The starting design was a nanobody modelled against a bacterial cupin domain-containing protein, with all three CDRs touching a patch of strands and loops.

Target: MIPIISAHSAKGAFFKVLATTEKSQVAVMTLEPGEDSGEGDIHTGDQVIYILEGEARVVVKDEEGIARKGDVTVIPAQSPHRIYNNVGATLFFLSFYSSPEY

Starting nanobody: QVQLVESGGGSVQAGGSLRLSCAASGQIRRILAMGWFRQAPGKEREGVAALLVGGDITYYADSVKGRFTVSLDNAKNTVYLQMNSLKPEDTALYYCAAGERFSRGELPESYVNYWGQGTQVTVSA

A model of the two together, with the target as the first chain:
Amino acid sequence: MIPIISAHSAKGAFFKVLATTEKSQVAVMTLEPGEDSGEGDIHTGDQVIYILEGEARVVVKDEEGIARKGDVTVIPAQSPHRIYNNVGATLFFLSFYSSPEY
Amino acid sequence: QVQLVESGGGSVQAGGSLRLSCAASGQIRRILAMGWFRQAPGKEREGVAALLVGGDITYYADSVKGRFTVSLDNAKNTVYLQMNSLKPEDTALYYCAAGERFSRGELPESYVNYWGQGTQVTVSA
């Protein structure tokens, strides 16, 4: 049985886990203008982020960059990070956790 | 700025059932986890059950597994604790808890940002 899950159906929720297996976890996050992912984010595994809509300011440790629709970024394990929406449109992105974080 | 209002506590005989409710209001958008703690007289507060608000991931203390079920009604922002097959040792003050963090498979007390006032559950032999 292959689960096929609509990520877009969860758009709007601050954070929604879509699927979890023994080794992988997929979630989405929606940040409205001026919101951010929250302080204190450090994960035991890697986090891969794929931007579905909008623009993200991605801060990892003391480095930062801008990711836009279609961009992928990888946040290595044990890396303090925070994702910001500093523009006037909704930011919607998918995260993969290798291994499950939540 | 988050308010948690518990209800459903009371007295019941061993083997009985109770259902606790906790309605959340205020700035709840960033709440990732909700759950229940309890404190019996003379004991430390302990985690009972918790869930990830945005997923089907739950945690239960070993002492309540198979007897208690935590669930969430997203439309009402209300978490429930269905307590079946109650035992006298389940007697405690039960607290609703909410946190902006969730550790895989649990809600540690250190992650709790907001507490309810507690509702008493008394189970007589």

Numbering runs sequentially along each chain, without an antibody scheme. All structures and outcomes here were predicted by computation, not measured.

In CDR1, Arg29 and Arg30 lay against target Phe14 and formed salt bridges with target Glu35 and Asp36, respectively, while Leu32 rested on target Phe15. In CDR2, Leu52 and the Gly54 backbone met target Val17, and Ile57 touched target Tyr102. From CDR3, Arg104 lay along target Pro100, Glu101 and Tyr102.

## Candidate 1

Gly54Gln/Arg104Asp was computed to be unfavorable relative to the start. No reliable pose emerged, so its new contacts were unknown. Aspartate may have been repelled by target Glu101, which the arginine had touched, but neither mutation was tested alone.

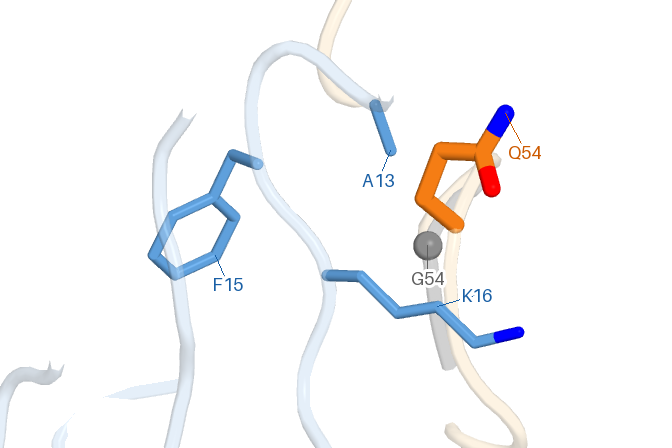
Gly54Gln near target Ala13, Phe15 and Lys16, with the old side chain gray, the new one orange and target residues blue. These views use one predicted model apiece and draw its polar contacts as dashes; the discussion ignores those that don't recur across predictions.

## Candidate 2

Arg29Lys/Arg30Asn came out strongly unfavorable and could not be placed with confidence. Besides their salt bridges, Arg29 had hydrogen-bonded to the backbone of target Gly12 and Thr30, and Arg30 to that of Asp36. Lysine has fewer donors and asparagine is short and neutral, so they probably could not rebuild this network.

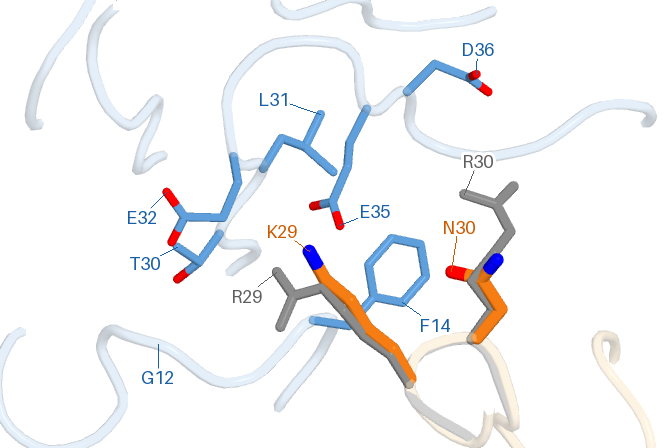
Arg29Lys/Arg30Asn laid onto the earlier pose, near target Phe14, Glu35 and Asp36.

## Candidate 3

For Arg29Ser/Ser103Arg, the computed effect was strongly unfavorable, with no dependable pose. Binder Ser103 had made no lasting contact, so the likelier cause was losing the reach and charge that Arg29 offered target Glu35.

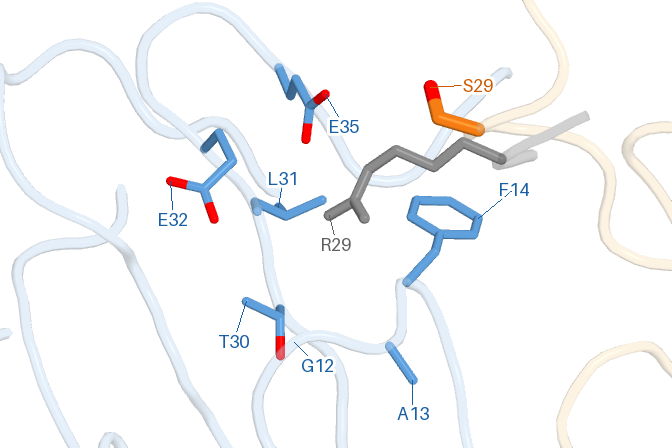
Arg29Ser near target Gly12, Phe14, Thr30 and Glu35.

## Candidate 4

Arg30Asn/Arg101Thr was also computed to be very unfavorable, and its placement was uncertain. Binder Arg101 had only grazed target Gly40, which suggested that removing the Arg30 salt bridge to target Asp36 mattered more.

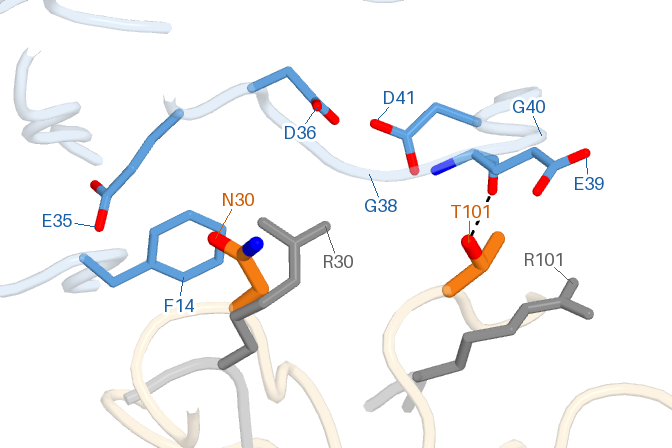
Arg30Asn/Arg101Thr near target Phe14, Asp36 and Gly40.

## Candidate 5

The prediction for Leu32Thr/Gly54Ala was strongly unfavorable, again without a trustworthy pose. Threonine, shorter and more polar than leucine, may have covered target Phe15 poorly. Alanine could in principle keep the backbone bond to target Val17, though its effect was not isolated.

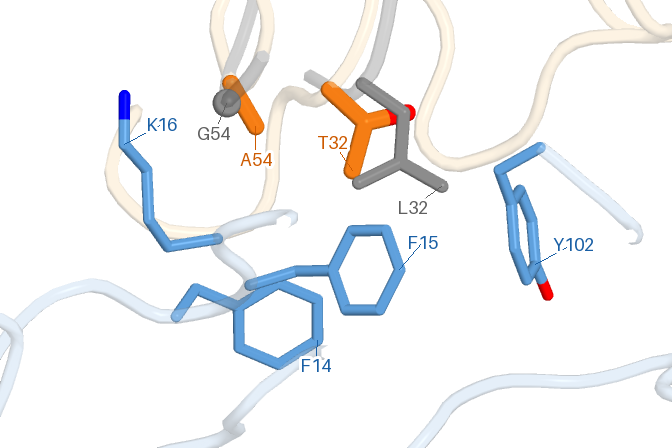
Leu32Thr/Gly54Ala near target Phe14, Phe15, Lys16 and Tyr102.

## Candidate 6

Phe102Tyr was computed to be neutral. With or without the hydroxyl, this binder ring only brushed the target's own Tyr102, and the start remained the running best.

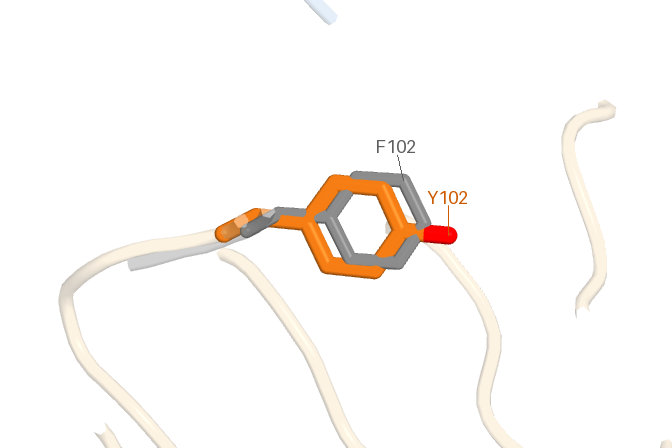
Phe102Tyr, with no target residue near enough to draw.

## Candidate 7

Leu32Arg/Ile57Met made little computed difference. Arg32 leaned on target Phe14 instead of Phe15, and Met57 kept the contact with target Tyr102. Binder Leu52 left target Val17, and binder Arg104 left Pro100 and Tyr102. The contacts did not explain why these losses cost so little.

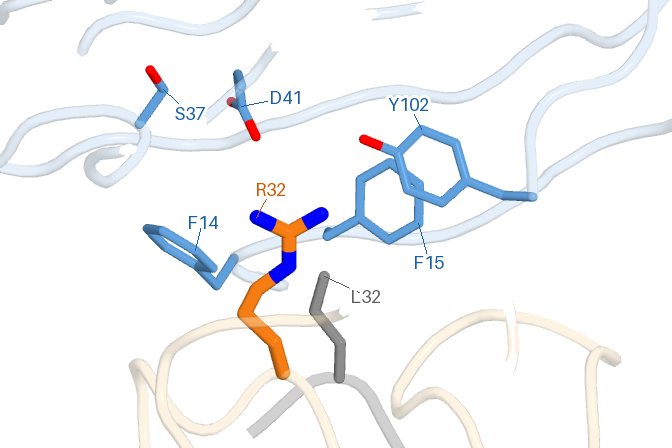
Leu32Arg near target Phe14, Phe15 and Tyr102.

## Candidate 8

Arg29Met/Arg30Leu was computed to be highly unfavorable and gave no reliable pose. Both side chains could plausibly cover target Phe14, but neither can form salt bridges or donate hydrogen bonds, suggesting that hydrophobic bulk was not enough here.

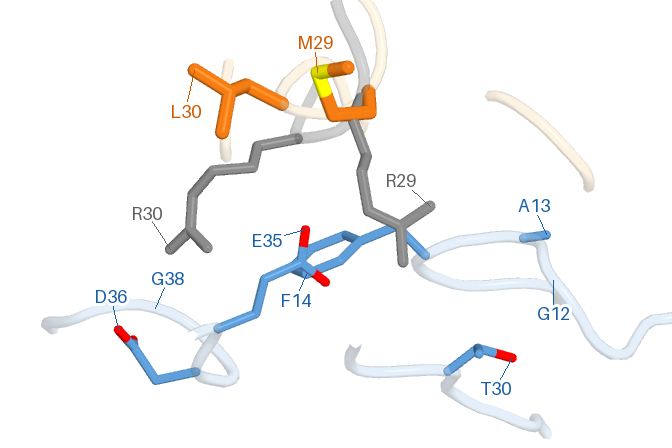
Arg29Met/Arg30Leu superimposed on the earlier pose, near target Phe14, Glu35 and Asp36.

## Candidate 9

With Arg29Ser/Val112Ala, the result was strongly unfavorable and the pose unresolved. Binder Val112 had no stable contact with the target, so suspicion again fell on removing Arg29, although an indirect effect on CDR3 remained possible.

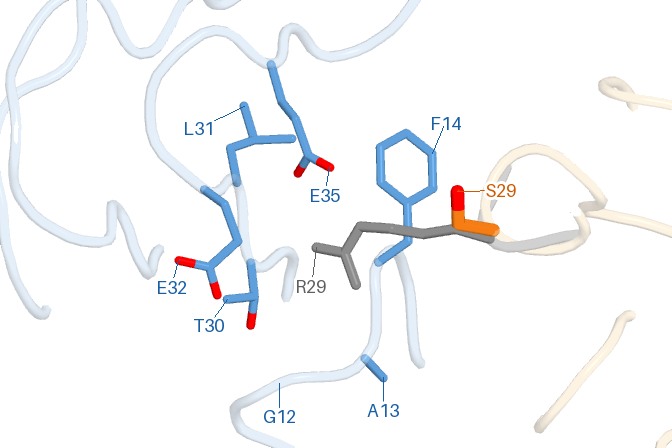
Arg29Ser laid onto the earlier pose, near target Gly12, Phe14, Thr30 and Glu35.

## Candidate 10

Gly54Met/Arg104Phe was computed to be about level with the start and was not kept. Met54 retained the backbone bond to target Val17 and added packing against Lys16. Phe104 exchanged the arginine's broad packing for a backbone hydrogen bond with target Glu101. Gains and losses may have cancelled.

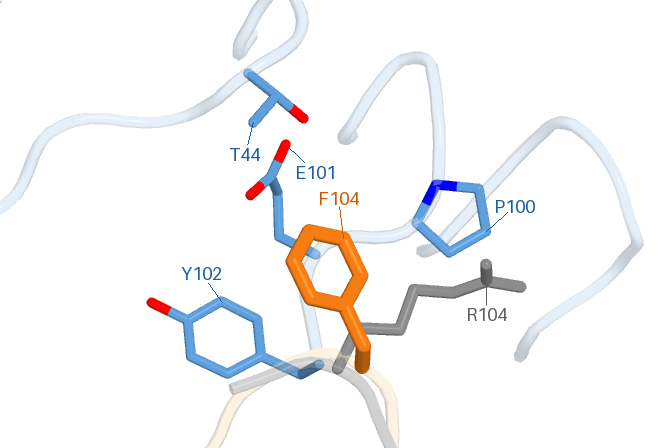
Arg104Phe near target Thr44, Pro100, Glu101 and Tyr102.

## Candidate 11

Glu100Lys/Ser103Arg was computed to be favorable and became the running best. Binder position 100 made no steady contact before or after, while Arg103 newly reached the edge of target Ile42 and Glu101. Such light contacts explained little, but the pair's added positive charge may have suited the acidic target loops. Ser103Arg now looked an even less likely culprit in candidate 3.

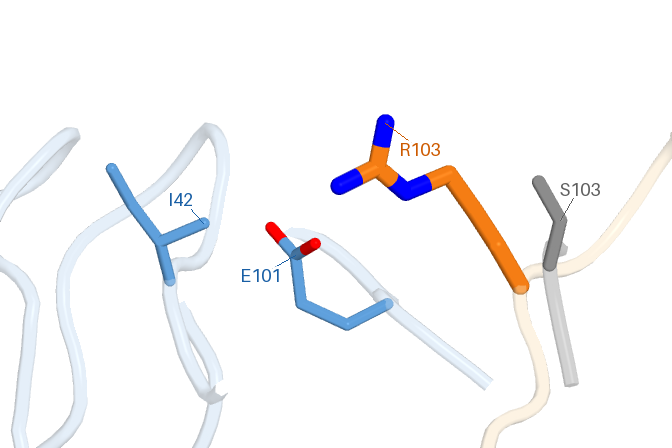
Ser103Arg near target Ile42 and Glu101.

## Candidate 12

On this new background, Ile57Leu left the prediction essentially unchanged and was dropped. Leucine touched target Tyr102 as its isomer had. Binder Leu52, Phe102 and Arg104 lost packing against target Val17, Tyr102 and Pro100, respectively, at no evident cost.

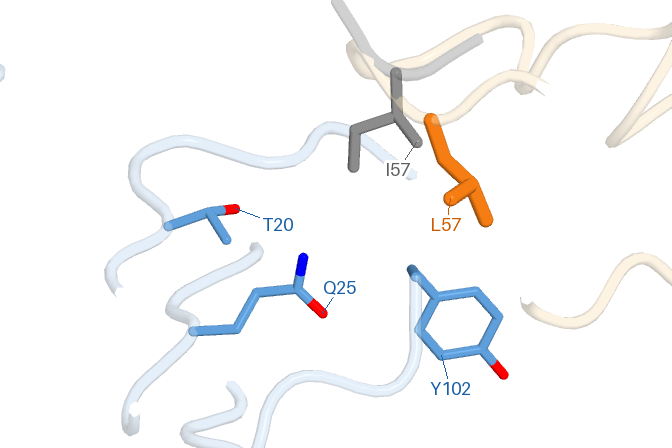
Ile57Leu near target Thr20, Gln25 and Tyr102.

## Candidate 13

The single mutation Gly54Lys was computed to be favorable and was carried forward. The backbone bond to target Val17 persisted, and the new side chain lay against target Lys16. Since both lysines are positive, that contact probably relied on their hydrocarbon stems, and its value may have depended on the surrounding residues.

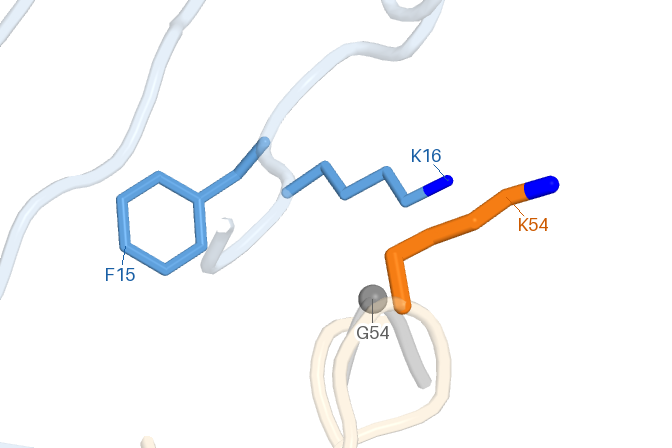
Gly54Lys near target Phe15 and Lys16.

## Candidate 14

Leu32Ile/Ile57Ser gave a favorable computed result and joined the running best. Binder Leu32 had by now been touching target Phe14 and Phe15, and isoleucine added Tyr102. Binder Ile57 had only skimmed target Thr20, Gln25 and Tyr102, whereas serine hydrogen-bonded to the Tyr102 backbone. Binder Leu52 also gained packing against target Tyr102, and Lys54 against target Ala13. Better aromatic coverage, the new polar bond or both could have been responsible.

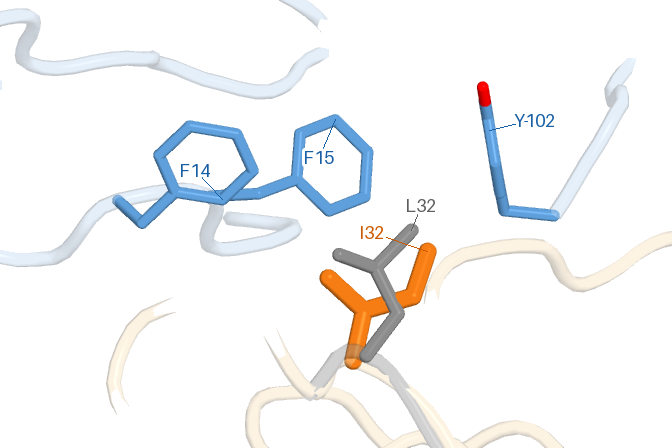
Leu32Ile near target Phe14, Phe15 and Tyr102.

## Candidate 15

Lys54Trp/Arg104Asp was computed to be strongly unfavorable. Trp54 kept the contacts with target Lys16 and Val17 and traded Ala13 for Phe15. Arg104 had packed along target Pro100 to Tyr102 and hydrogen-bonded to the backbone there; aspartate lost all this and put a negative charge beside Glu101. As in candidate 1, the charge reversal seemed the likelier cause.

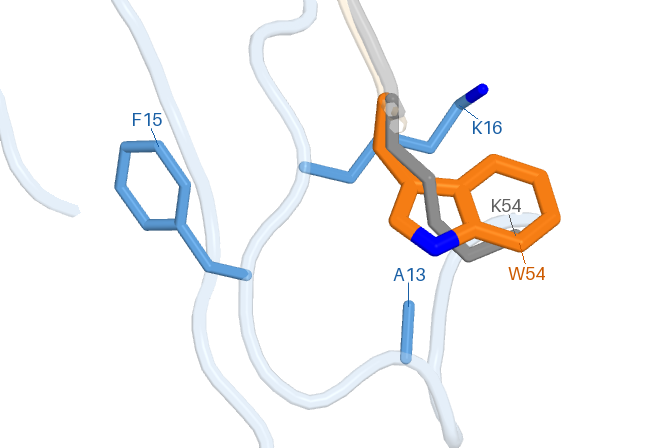
Lys54Trp near target Ala13, Phe15 and Lys16.

## Candidate 16

The reversion Lys54Gly came out neutral, so lysine stayed. Glycine kept the bond to target Val17 but gave up Ala13 and Lys16. Binder Leu52 shifted from target Val17 to Phe15, and binder Ile32 lost Phe15 and Tyr102. The benefit of lysine in candidate 13 thus appeared to depend on background, for reasons the contacts left unclear.

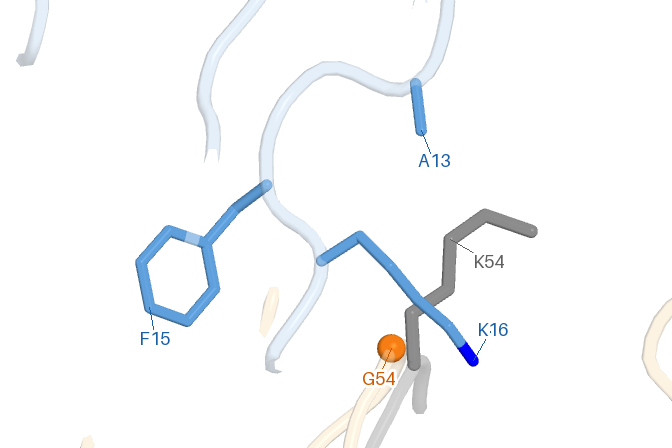
Lys54Gly near target Ala13, Phe15 and Lys16.

## Candidate 17

Arg30Lys/Gly55His was computed to be unfavorable by a wide margin. Lys30 touched target Phe14 and Glu35 but lost both the salt bridge and the backbone bond to Asp36. His55 pressed against target Val17, which glycine had hardly reached, and hydrogen-bonded to Thr20. Meanwhile, binder Leu52 and Lys54 lost their Val17 contacts, and Arg104 lost its bond to target Tyr102. Either the altered CDR1 anchor or crowding in CDR2 could have done the damage.

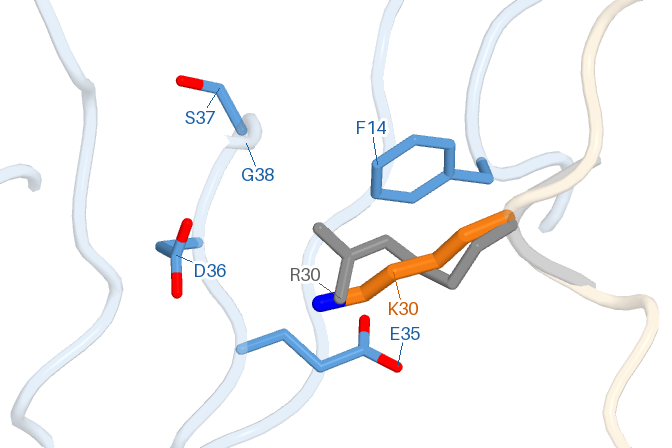
Arg30Lys near target Phe14, Glu35 and Asp36.

## The final design and what the target favored

The overall best was candidate 14, carrying Leu32Ile/Gly54Lys/Ile57Ser/Glu100Lys/Ser103Arg. It was computed to be far more favorable than the start. In its confidently predicted interface, binder Arg103 formed a salt bridge with target Glu101 and a hydrogen bond to the backbone of target Ile42.

Final nanobody: QVQLVESGGGSVQAGGSLRLSCAASGQIRRIIAMGWFRQAPGKEREGVAALLVKGDSTYYADSVKGRFTVSLDNAKNTVYLQMNSLKPEDTALYYCAAGKRFRRGELPESYVNYWGQGTQVTVSA

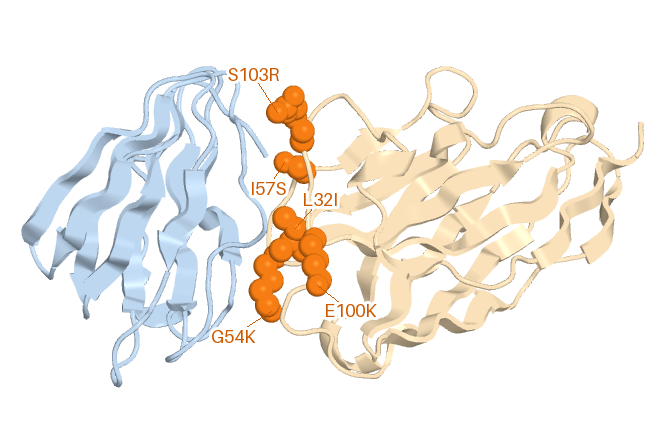
The whole final complex, with the target pale blue, the binder pale orange and side chains that differ from the start as orange spheres.

The predictions favored arginines at binder positions 29 and 30, where they covered target Phe14, paired with Glu35 and Asp36 and bonded to the backbone. Every candidate that replaced either fared far worse, even with lysine, although each carried a second mutation. In CDR3, they favored positive charge: Lys100 and Arg103, which arrived together, and Arg104 along target Pro100 to Tyr102.

Between these anchors, the preferred combination was hydrophobic Ile32 against the target's aromatic rings with small, polar Ser57 at the target Tyr102 backbone. Binder position 54 supplied a backbone bond to target Val17 with several different side chains, and lysine helped in one background. The predictions argued against aspartate at 104 and, less certainly, against threonine at 32 or histidine at 55.